# Substitutions in a minibinder against ribosomal protein bS6

Target, small ribosomal subunit protein bS6 from Alphaproteobacteria: MAFYDSIFILRQDISEADVHKIAGKFIDIATNLGATLIKKEYWRVRQLAYIVKKNKKGHYVYLGLSASSDVIKELERNYKIDENVIMFSNIKVDKIDDAPTPMMQAPSDIGSFGEAAEV

Starting minibinder, 92 residues: GKIIKEEAQILFDLDGNIIFEPSPGPGPIIEHFLRRQLKKIKEPDEKQVKEIAKELKEILLSFNPEAKIEVSFEILSKKKVEFDIKIEREEN

Computed backbone of the complex, before any changes:
Amino acid sequence: MAFYDSIFILRQDISEADVHKIAGKFIDIATNLGATLIKKEYWRVRQLAYIVKKNKKGHYVYLGLSASSDVIKELERNYKIDENVIMFSNIKVDKIDDAPTPMMQAPSDIGSFGEAAEV
Amino acid sequence: GKIIKEEAQILFDLDGNIIFEPSPGPGPIIEHFLRRQLKKIKEPDEKQVKEIAKELKEILLSFNPEAKIEVSFEILSKKKVEFDIKIEREEN
């Protein structure tokens, strides 16, 4: 058992509701094989460095997992065959904090909430 | 298909600035990875930065498994590292 940042990118033309449904499918695949979901984050739609499968942007989803390497390999196979997944990365890490990652803050994408409060 | 050759730089400093010129891949994933490294280092040294470059290459390969990827680095100061990335891939 080890800790992983499991991050995948979904095609731009699906709804946020579909993003969460698809993420639930992958979470179920992992947990049914013995993984523990520690953290799930939706990092929203973000620009891609280049066009991927005709997408200029994609929905980023973060899963913080405790899993065996075999579970991660099965998750990777499922990412590869899903037509909605345009990219993914699984990164072994030392720990997964319960606190939100900095990626949940989006000051450049929305403008700062503080700017609106500044009036 | 056509062969595409791309070059990118990542300027990484311990004050938390991460700048892509341009991004060699999905920036949010690379940024998340690099921010984890910031929590681990007080001052960059060759061994630590070499391991970061190795892991960065593996991340980039996960996005484009058939690409040829070279990652080199230069420690610019006690707080700044530059990663230089060359990617050769086929256009699909």
């Amino acid at each position: 058992m080890a800790f992983y940042d499991s991050i995948f990118i979904l095609r731009q033309d699906i709804s946020e509701a579909d993003v969460h449904k698809i993420a639930g499918k992958f979470i179920d695949i992992a947990t049914n094989l013995g993984a523990t979901l520690i953290k799930k984050e939706y990092w929203r739609v973000r620009q891609l460095a280049y066009i991927v499968k005709k997408n200029k942007k994609g929905h980023y989803v973060y899963l913080g997992l405790s899993a065996s390497s075999d579970v991660i390999k099965e998750l990777e196979r499922n990412y590869k065959i899903d037509e909605n997944v345009i990219m993914f990365s699984n990164i072994k890490v030392d720990k997964i904090d319960d606190a939100p990652t900095p990626m949940m803050q989006a000051p450049s994408d929305i403008g700062s909430f503080g700017e609106a409060a500044e009036v | 298909g056509k062969i595409i050759k791309e070059e990118a730089q990542i300027l990484f400093d311990l004050d938390g600035n991460i700048i892509f010129e341009p991004s060699p891949g999905p920036g949010p994933i690379i940024e998340h990875f690099l921010r984890r490294q910031l929590k681990k280092i007080k001052e960059p040294d060759e061994k630590q930065v070499k391991e970061i470059a190795k892991e960065l290459k593996e991340i980039l390969l996960s996005f484009n498994p058939e690409a040829k990827i070279e990652v080199s680095f230069e420690i610019l100061s006690k707080k700044k590292v530059e990663f230089d990335i060359k990617i050769e891939r086929e256009e699909n």

The site was a largely hydrophobic face of the target's β-sheet, including Ile7, Ile9, Trp43, Tyr60, Met87 and Ile91. The binder covered it with its first helix, the preceding loop and part of its second helix. At one edge, the target's Asp5, Asp94 and Asp97 paired with basic binder side chains, while the target loop from Leu48 to Val52 bordered another. All structures and binding effects described here were computed, and however plausible they look, none was measured.

## Design 1: P26I

Binder Pro26, in the loop before the first helix, rested against target Tyr60 and Met87. With isoleucine there, predicted affinity fell sharply from that of the starting design. The binder could no longer be placed reliably, perhaps because the proline ring had held the loop in a shape that fitted the sheet.

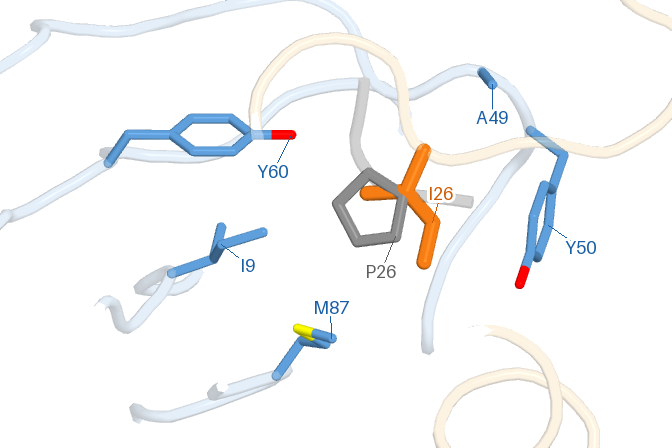
P26I near target Ile9, Tyr60 and Met87, with the old side chain in gray, the new one in orange and target residues in blue. Each close-up shows one of several predicted models, with close polar atoms joined by dashes; a bond that most other predictions lack is treated as absent in the text.

## Design 2: S23P, E55T and S62N

In the starting binder, loop residue Ser23 grazed target Ala49. On the second helix, Glu55 had no lasting contact and Ser62 only brushed target Phe88 and Ser89. The triple substitution came out far ahead in the prediction and was carried forward as the best design so far.

Asn62 lay against target Met87 and hydrogen-bonded to Ser89 and the backbone of Phe88, whereas Pro23 and Thr55 added no contacts. Binder Phe33, Phe63 and Asn64 gained packing on target Ile91, Leu48 and Tyr50, respectively, and binder Ile29 left target Ser89. The amide plausibly reached a strand that serine was too short to engage, but loop stiffening by Pro23 or an effect of Thr55 could also have contributed.

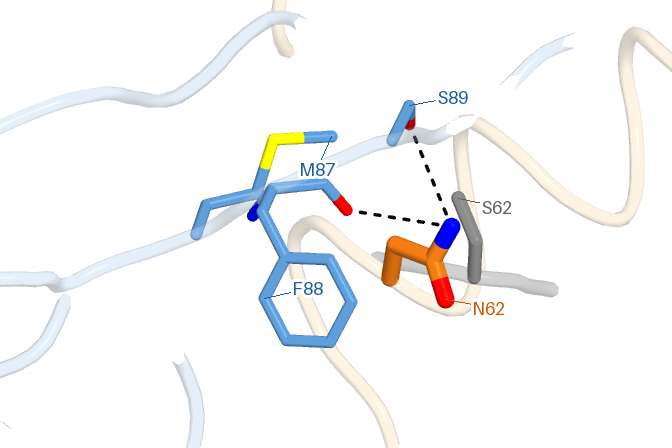
S62N beside target Met87, Phe88 and Ser89.

## Design 3: E6Y, R36H and N92L

Binder Glu6, on the first strand, skimmed target Tyr50. Arg36, on the first helix, formed a salt bridge with target Asp5, packed against Val93 and hydrogen-bonded to the Lys95 backbone. The binder's terminal Asn92 bonded to the backbone of target Ile51. Replacing all three was strongly disfavored by the calculation relative to design 2.

No dependable binding mode emerged. Histidine is shorter than arginine and mostly neutral, so loss of the salt bridge was a likely factor, though it could not be separated from the other changes.

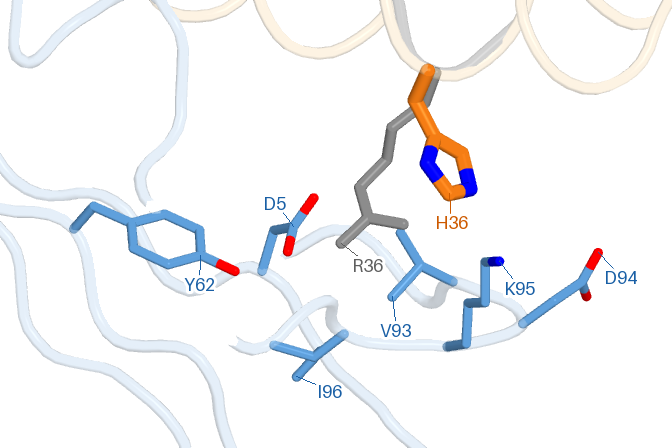
R36H with target Asp5, Val93 and Lys95.

## Design 4: G25I

Gly25, in the binder loop before the first helix, made only glancing contact with target Ala49. Predicted binding was greatly reduced by the substitution. Ile25 packed against target Leu48, Ala49 and Tyr50, but binder Phe63 lost Leu48 and Tyr50, and binder Ile29 traded target Met87 for Ser89. The new side chain appeared to compete for a surface the binder already covered.

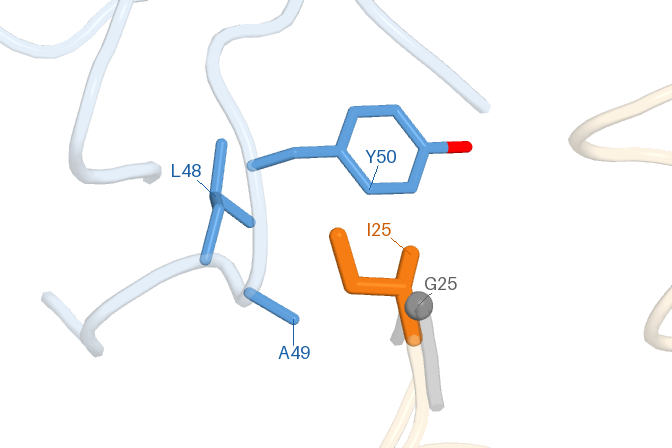
G25I next to target Leu48, Ala49 and Tyr50.

## Design 5: R89F

Arg89, on the binder's fourth strand, leaned on target Tyr50. The phenylalanine variant was inferior to design 2 by the score. Phe89 still met Tyr50, but hydrogen bonds from binder Asn62 to target Ser89 and from binder Asn92 to target Ile51 disappeared. A rigid ring may have seated the binder less well than the flexible arginine did.

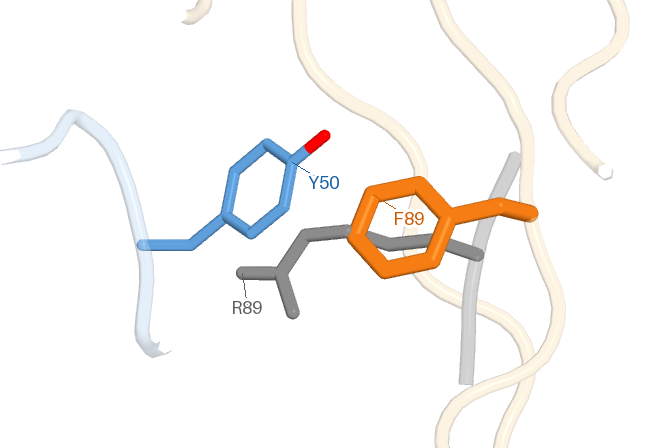
R89F alongside target Tyr50.

## Design 6: P26Y

In the best design so far, the binder's loop residue Pro26 sat on target Met87. Tyrosine put the design far behind in the prediction and left its position on the target uncertain. As with isoleucine, a larger side chain apparently could not make up for proline's compact shape and backbone restraint.

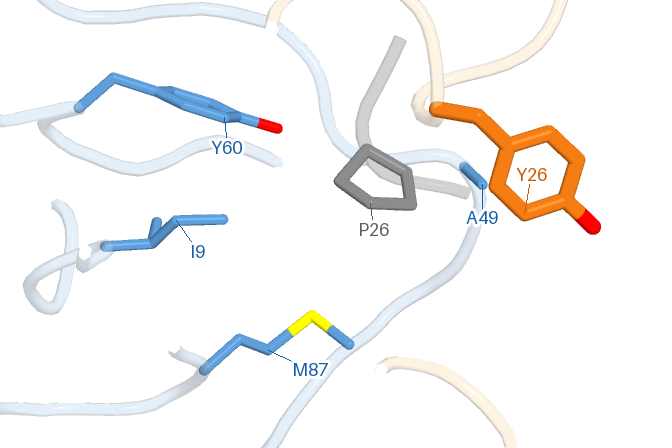
P26Y among target Ile9, Ala49, Tyr60 and Met87.

## Design 7: R35W

Binder Arg35, on the first helix, only just reached target Pro102. Predicted affinity fell when it became tryptophan. The indole packed on Pro102, while binder His32 gained contact with target Met103 and lost its hydrogen bond to Asp5. Extra packing at the rim probably did not repay the loss of that more central polar contact.

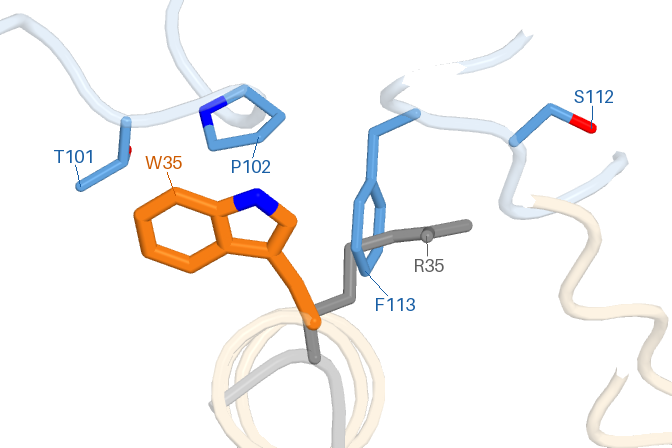
R35W near target Thr101, Pro102, Ser112 and Phe113.

## Design 8: N64D

Asn64, in the loop after the binder's second helix, touched and hydrogen-bonded to target Tyr50. Aspartate was disfavored by the calculation. It kept both interactions, although binder Asn92 lost its bond to the target Ile51 backbone and binder Ile29 gained target Ser89. The local contacts did not explain the result, but a negative charge may be costly beside this aromatic ring.

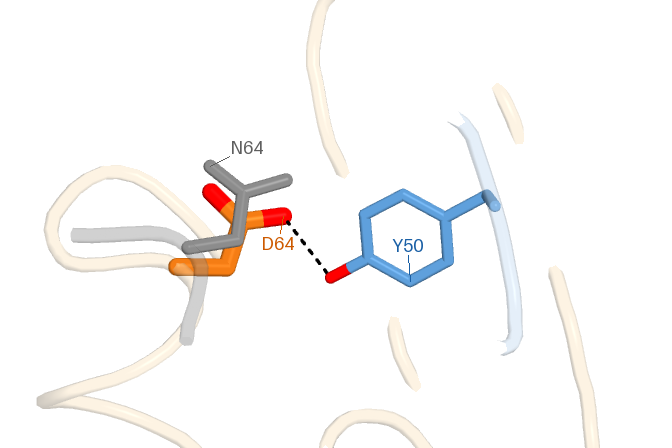
N64D with target Tyr50.

## Design 9: N62K

Binder Asn62 linked the second helix to target Met87, Phe88 and Ser89. With lysine, the design was far inferior by the score, and design 2 remained the best design so far. Lys62 made only fleeting contacts along that strand and with target Glu76. The hydrogen bonds were gone, and binder Phe33 lost target Ile91. This single substitution suggested that a short amide, able to donate and accept hydrogen bonds, suited the strand much better than a long cation.

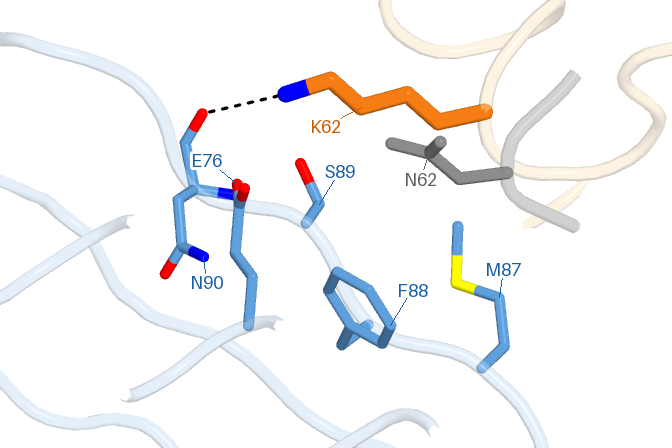
N62K near target Glu76 and Met87 through Asn90.

## Design 10: I87V

Ile87, on the binder's fourth strand, had no persistent contact with the target. Predicted binding was improved by valine, and the substitution was kept on top of those in design 2. Val87 also stayed clear of the target, and binder Arg36 lost its packing on target Asp5 while retaining the salt bridge. The contacts did not account for the gain, which might reflect easier packing within the binder.

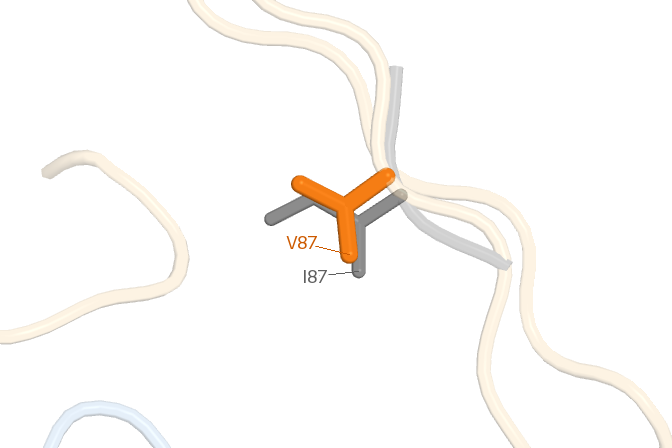
I87V, with no target residue close enough to be drawn.

## Design 11: N62Q, N64F and R89Y

Binder Asn62 bonded to target Phe88 and Ser89, while binder Asn64 and Arg89 both rested on target Tyr50. Changed together, they left the design far behind design 10 in the prediction.

The binder shifted on the target. Gln62 kept a bond to target Ser89 but not to the Phe88 backbone, Phe64 found no stable partner, and Tyr89 merely brushed target Val52. Binder Pro26 and Ile29 also came off target Met87. The combined changes in size and shape probably disturbed the fit, with no one substitution identifiable as the cause.

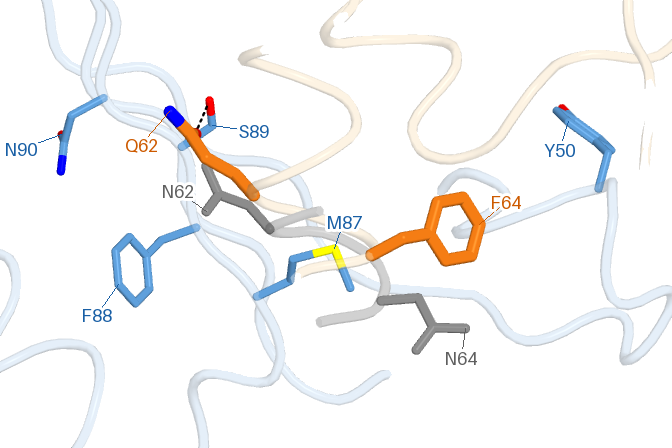
N62Q and N64F with target Tyr50 and Met87 through Asn90.

## Design 12: E31H, H32P and N92Q

On the binder's first helix, Glu31 contacted target Met103, and His32 hydrogen-bonded to target Asp5 while lying against Trp43 and Thr101. Binder Asn92 held the backbone of target Ile51. Predicted affinity fell steeply with the three substitutions, and no convincing complex formed. Proline lacks a backbone amide hydrogen and could have distorted the helix as well as removing the histidine contacts, although H32P was not tested alone.

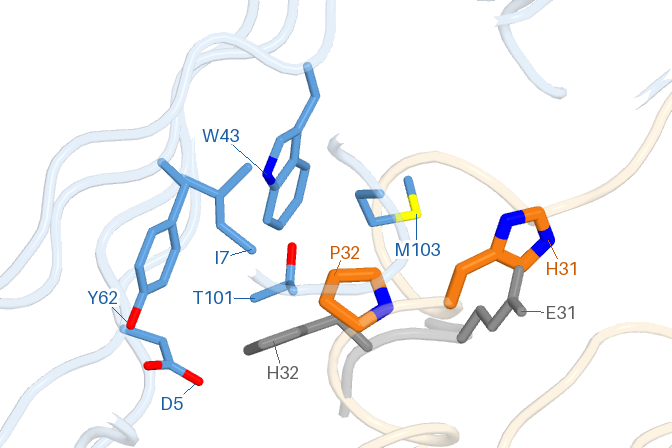
H32P and E31H near target Asp5, Trp43, Thr101 and Met103.

## Design 13: F33Y

Phe33, on the binder's first helix, packed against target Ile91. Adding a hydroxyl was heavily disfavored by the calculation. Tyr33 still met Ile91, binder Asn62 lost its packing on target Met87, and binder Ile29 and Arg35 gained target Ser89 and Pro102. These modest changes hardly explained so large an effect. One possibility was that the hydroxyl sat in a nonpolar space without a partner.

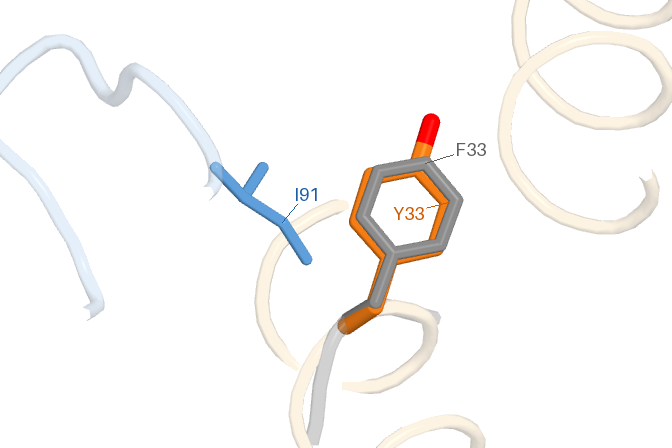
F33Y beside target Ile91.

## Design 14: R35Y, N62S and N92Q

Binder Arg35 grazed target Pro102, Asn62 bonded to target Phe88 and Ser89, and Asn92 bonded to target Ile51. Predicted binding was much reduced compared with design 10.

Tyr35 settled on target Pro102, but Ser62 made no hydrogen bonds to the strand, Gln92 lost steady contact, and binder Pro28 left target Met103. The result was consistent with a preference for asparagine at position 62, although the other substitutions may have shared the cost.

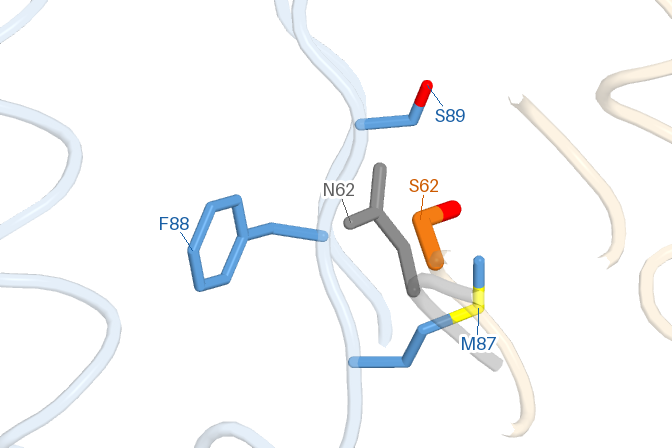
N62S next to target Met87, Phe88 and Ser89.

## Design 15: P28I

Pro28, near the start of the binder's first helix, nestled among target Trp43, Arg46, Tyr60 and Met103. The isoleucine variant was markedly inferior by the score and had no well-defined placement on the target. Proline suits the first turn of a helix and stacks well on aromatic rings, and a branched side chain probably served neither role as well.

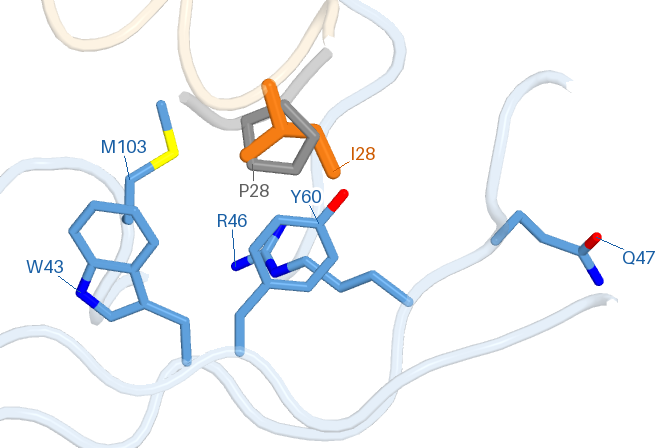
P28I among target Trp43, Arg46, Tyr60 and Met103.

## Design 16: G27K

Gly27 began the binder's first helix and lightly touched target Tyr60. With lysine, predicted affinity rose above that of design 10, and the substitution was kept. Lys27 itself hardly engaged Tyr60, but binder Ile29, His32 and Arg36 gained packing on target Ile9, Tyr62 and Asp5, respectively. Lysine favors a helix more than glycine does, so it may have helped indirectly by steadying this one.

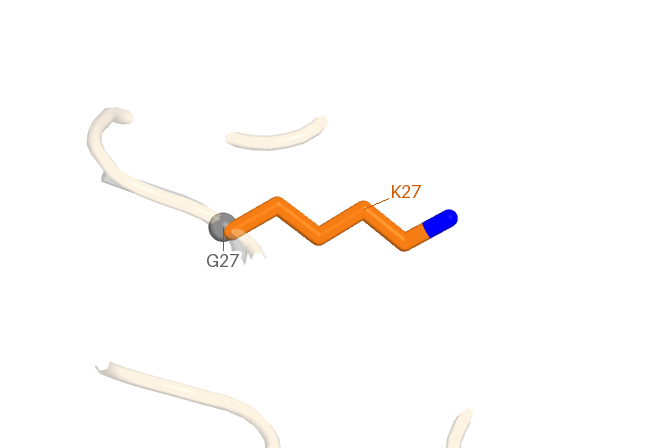
G27K, with no target residue near enough to be shown.

## The best design overall

Design 16 ranked highest and was far ahead of the start in the prediction. It carried S23P, G27K, E55T, S62N and I87V.

Final sequence: GKIIKEEAQILFDLDGNIIFEPPPGPKPIIEHFLRRQLKKIKEPDEKQVKEIAKTLKEILLNFNPEAKIEVSFEILSKKKVEFDIKVEREEN

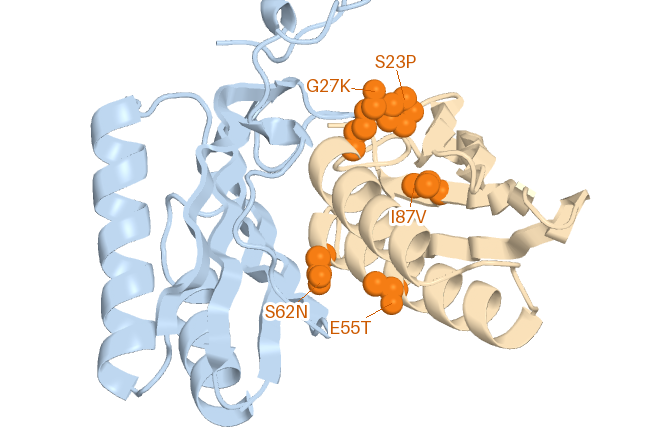
The whole final complex, with the target in pale blue, the binder in pale orange and side chains that differ from the start as orange spheres.

## What the predictions favored against bS6

The predictions favored a compact nonpolar center on the target's sheet. Binder Pro26, Pro28 and Ile29 covered the area around target Trp43, Tyr60 and Met87, while binder Phe33 and Ile59 covered target Ile91. Binder Phe63 bridged target Met87 and the Tyr50 loop, with binder Asn64 and Arg89 also resting on that tyrosine.

Around this center, the preferred designs had closely matched polar groups. A short amide at binder position 62 bonded to target Phe88 and Ser89, binder His32 and Arg36 engaged target Asp5, and binder Lys39 paired with target Asp97. Lysine at 27 and valine at 87 were also favored despite little or no target contact, possibly through the binder's own structure.

The calculations argued against replacing binder Pro26 or Pro28 with larger residues, adding bulk at Gly25, adding a hydroxyl to Phe33, or placing lysine at 62 or aspartate at 64. Combinations that removed His32 or Arg36 also fared poorly, as did aromatic rings at binder positions 35 and 89. New hydrophobic contact at the rim brought no predicted benefit when it came at the expense of existing packing or hydrogen bonds.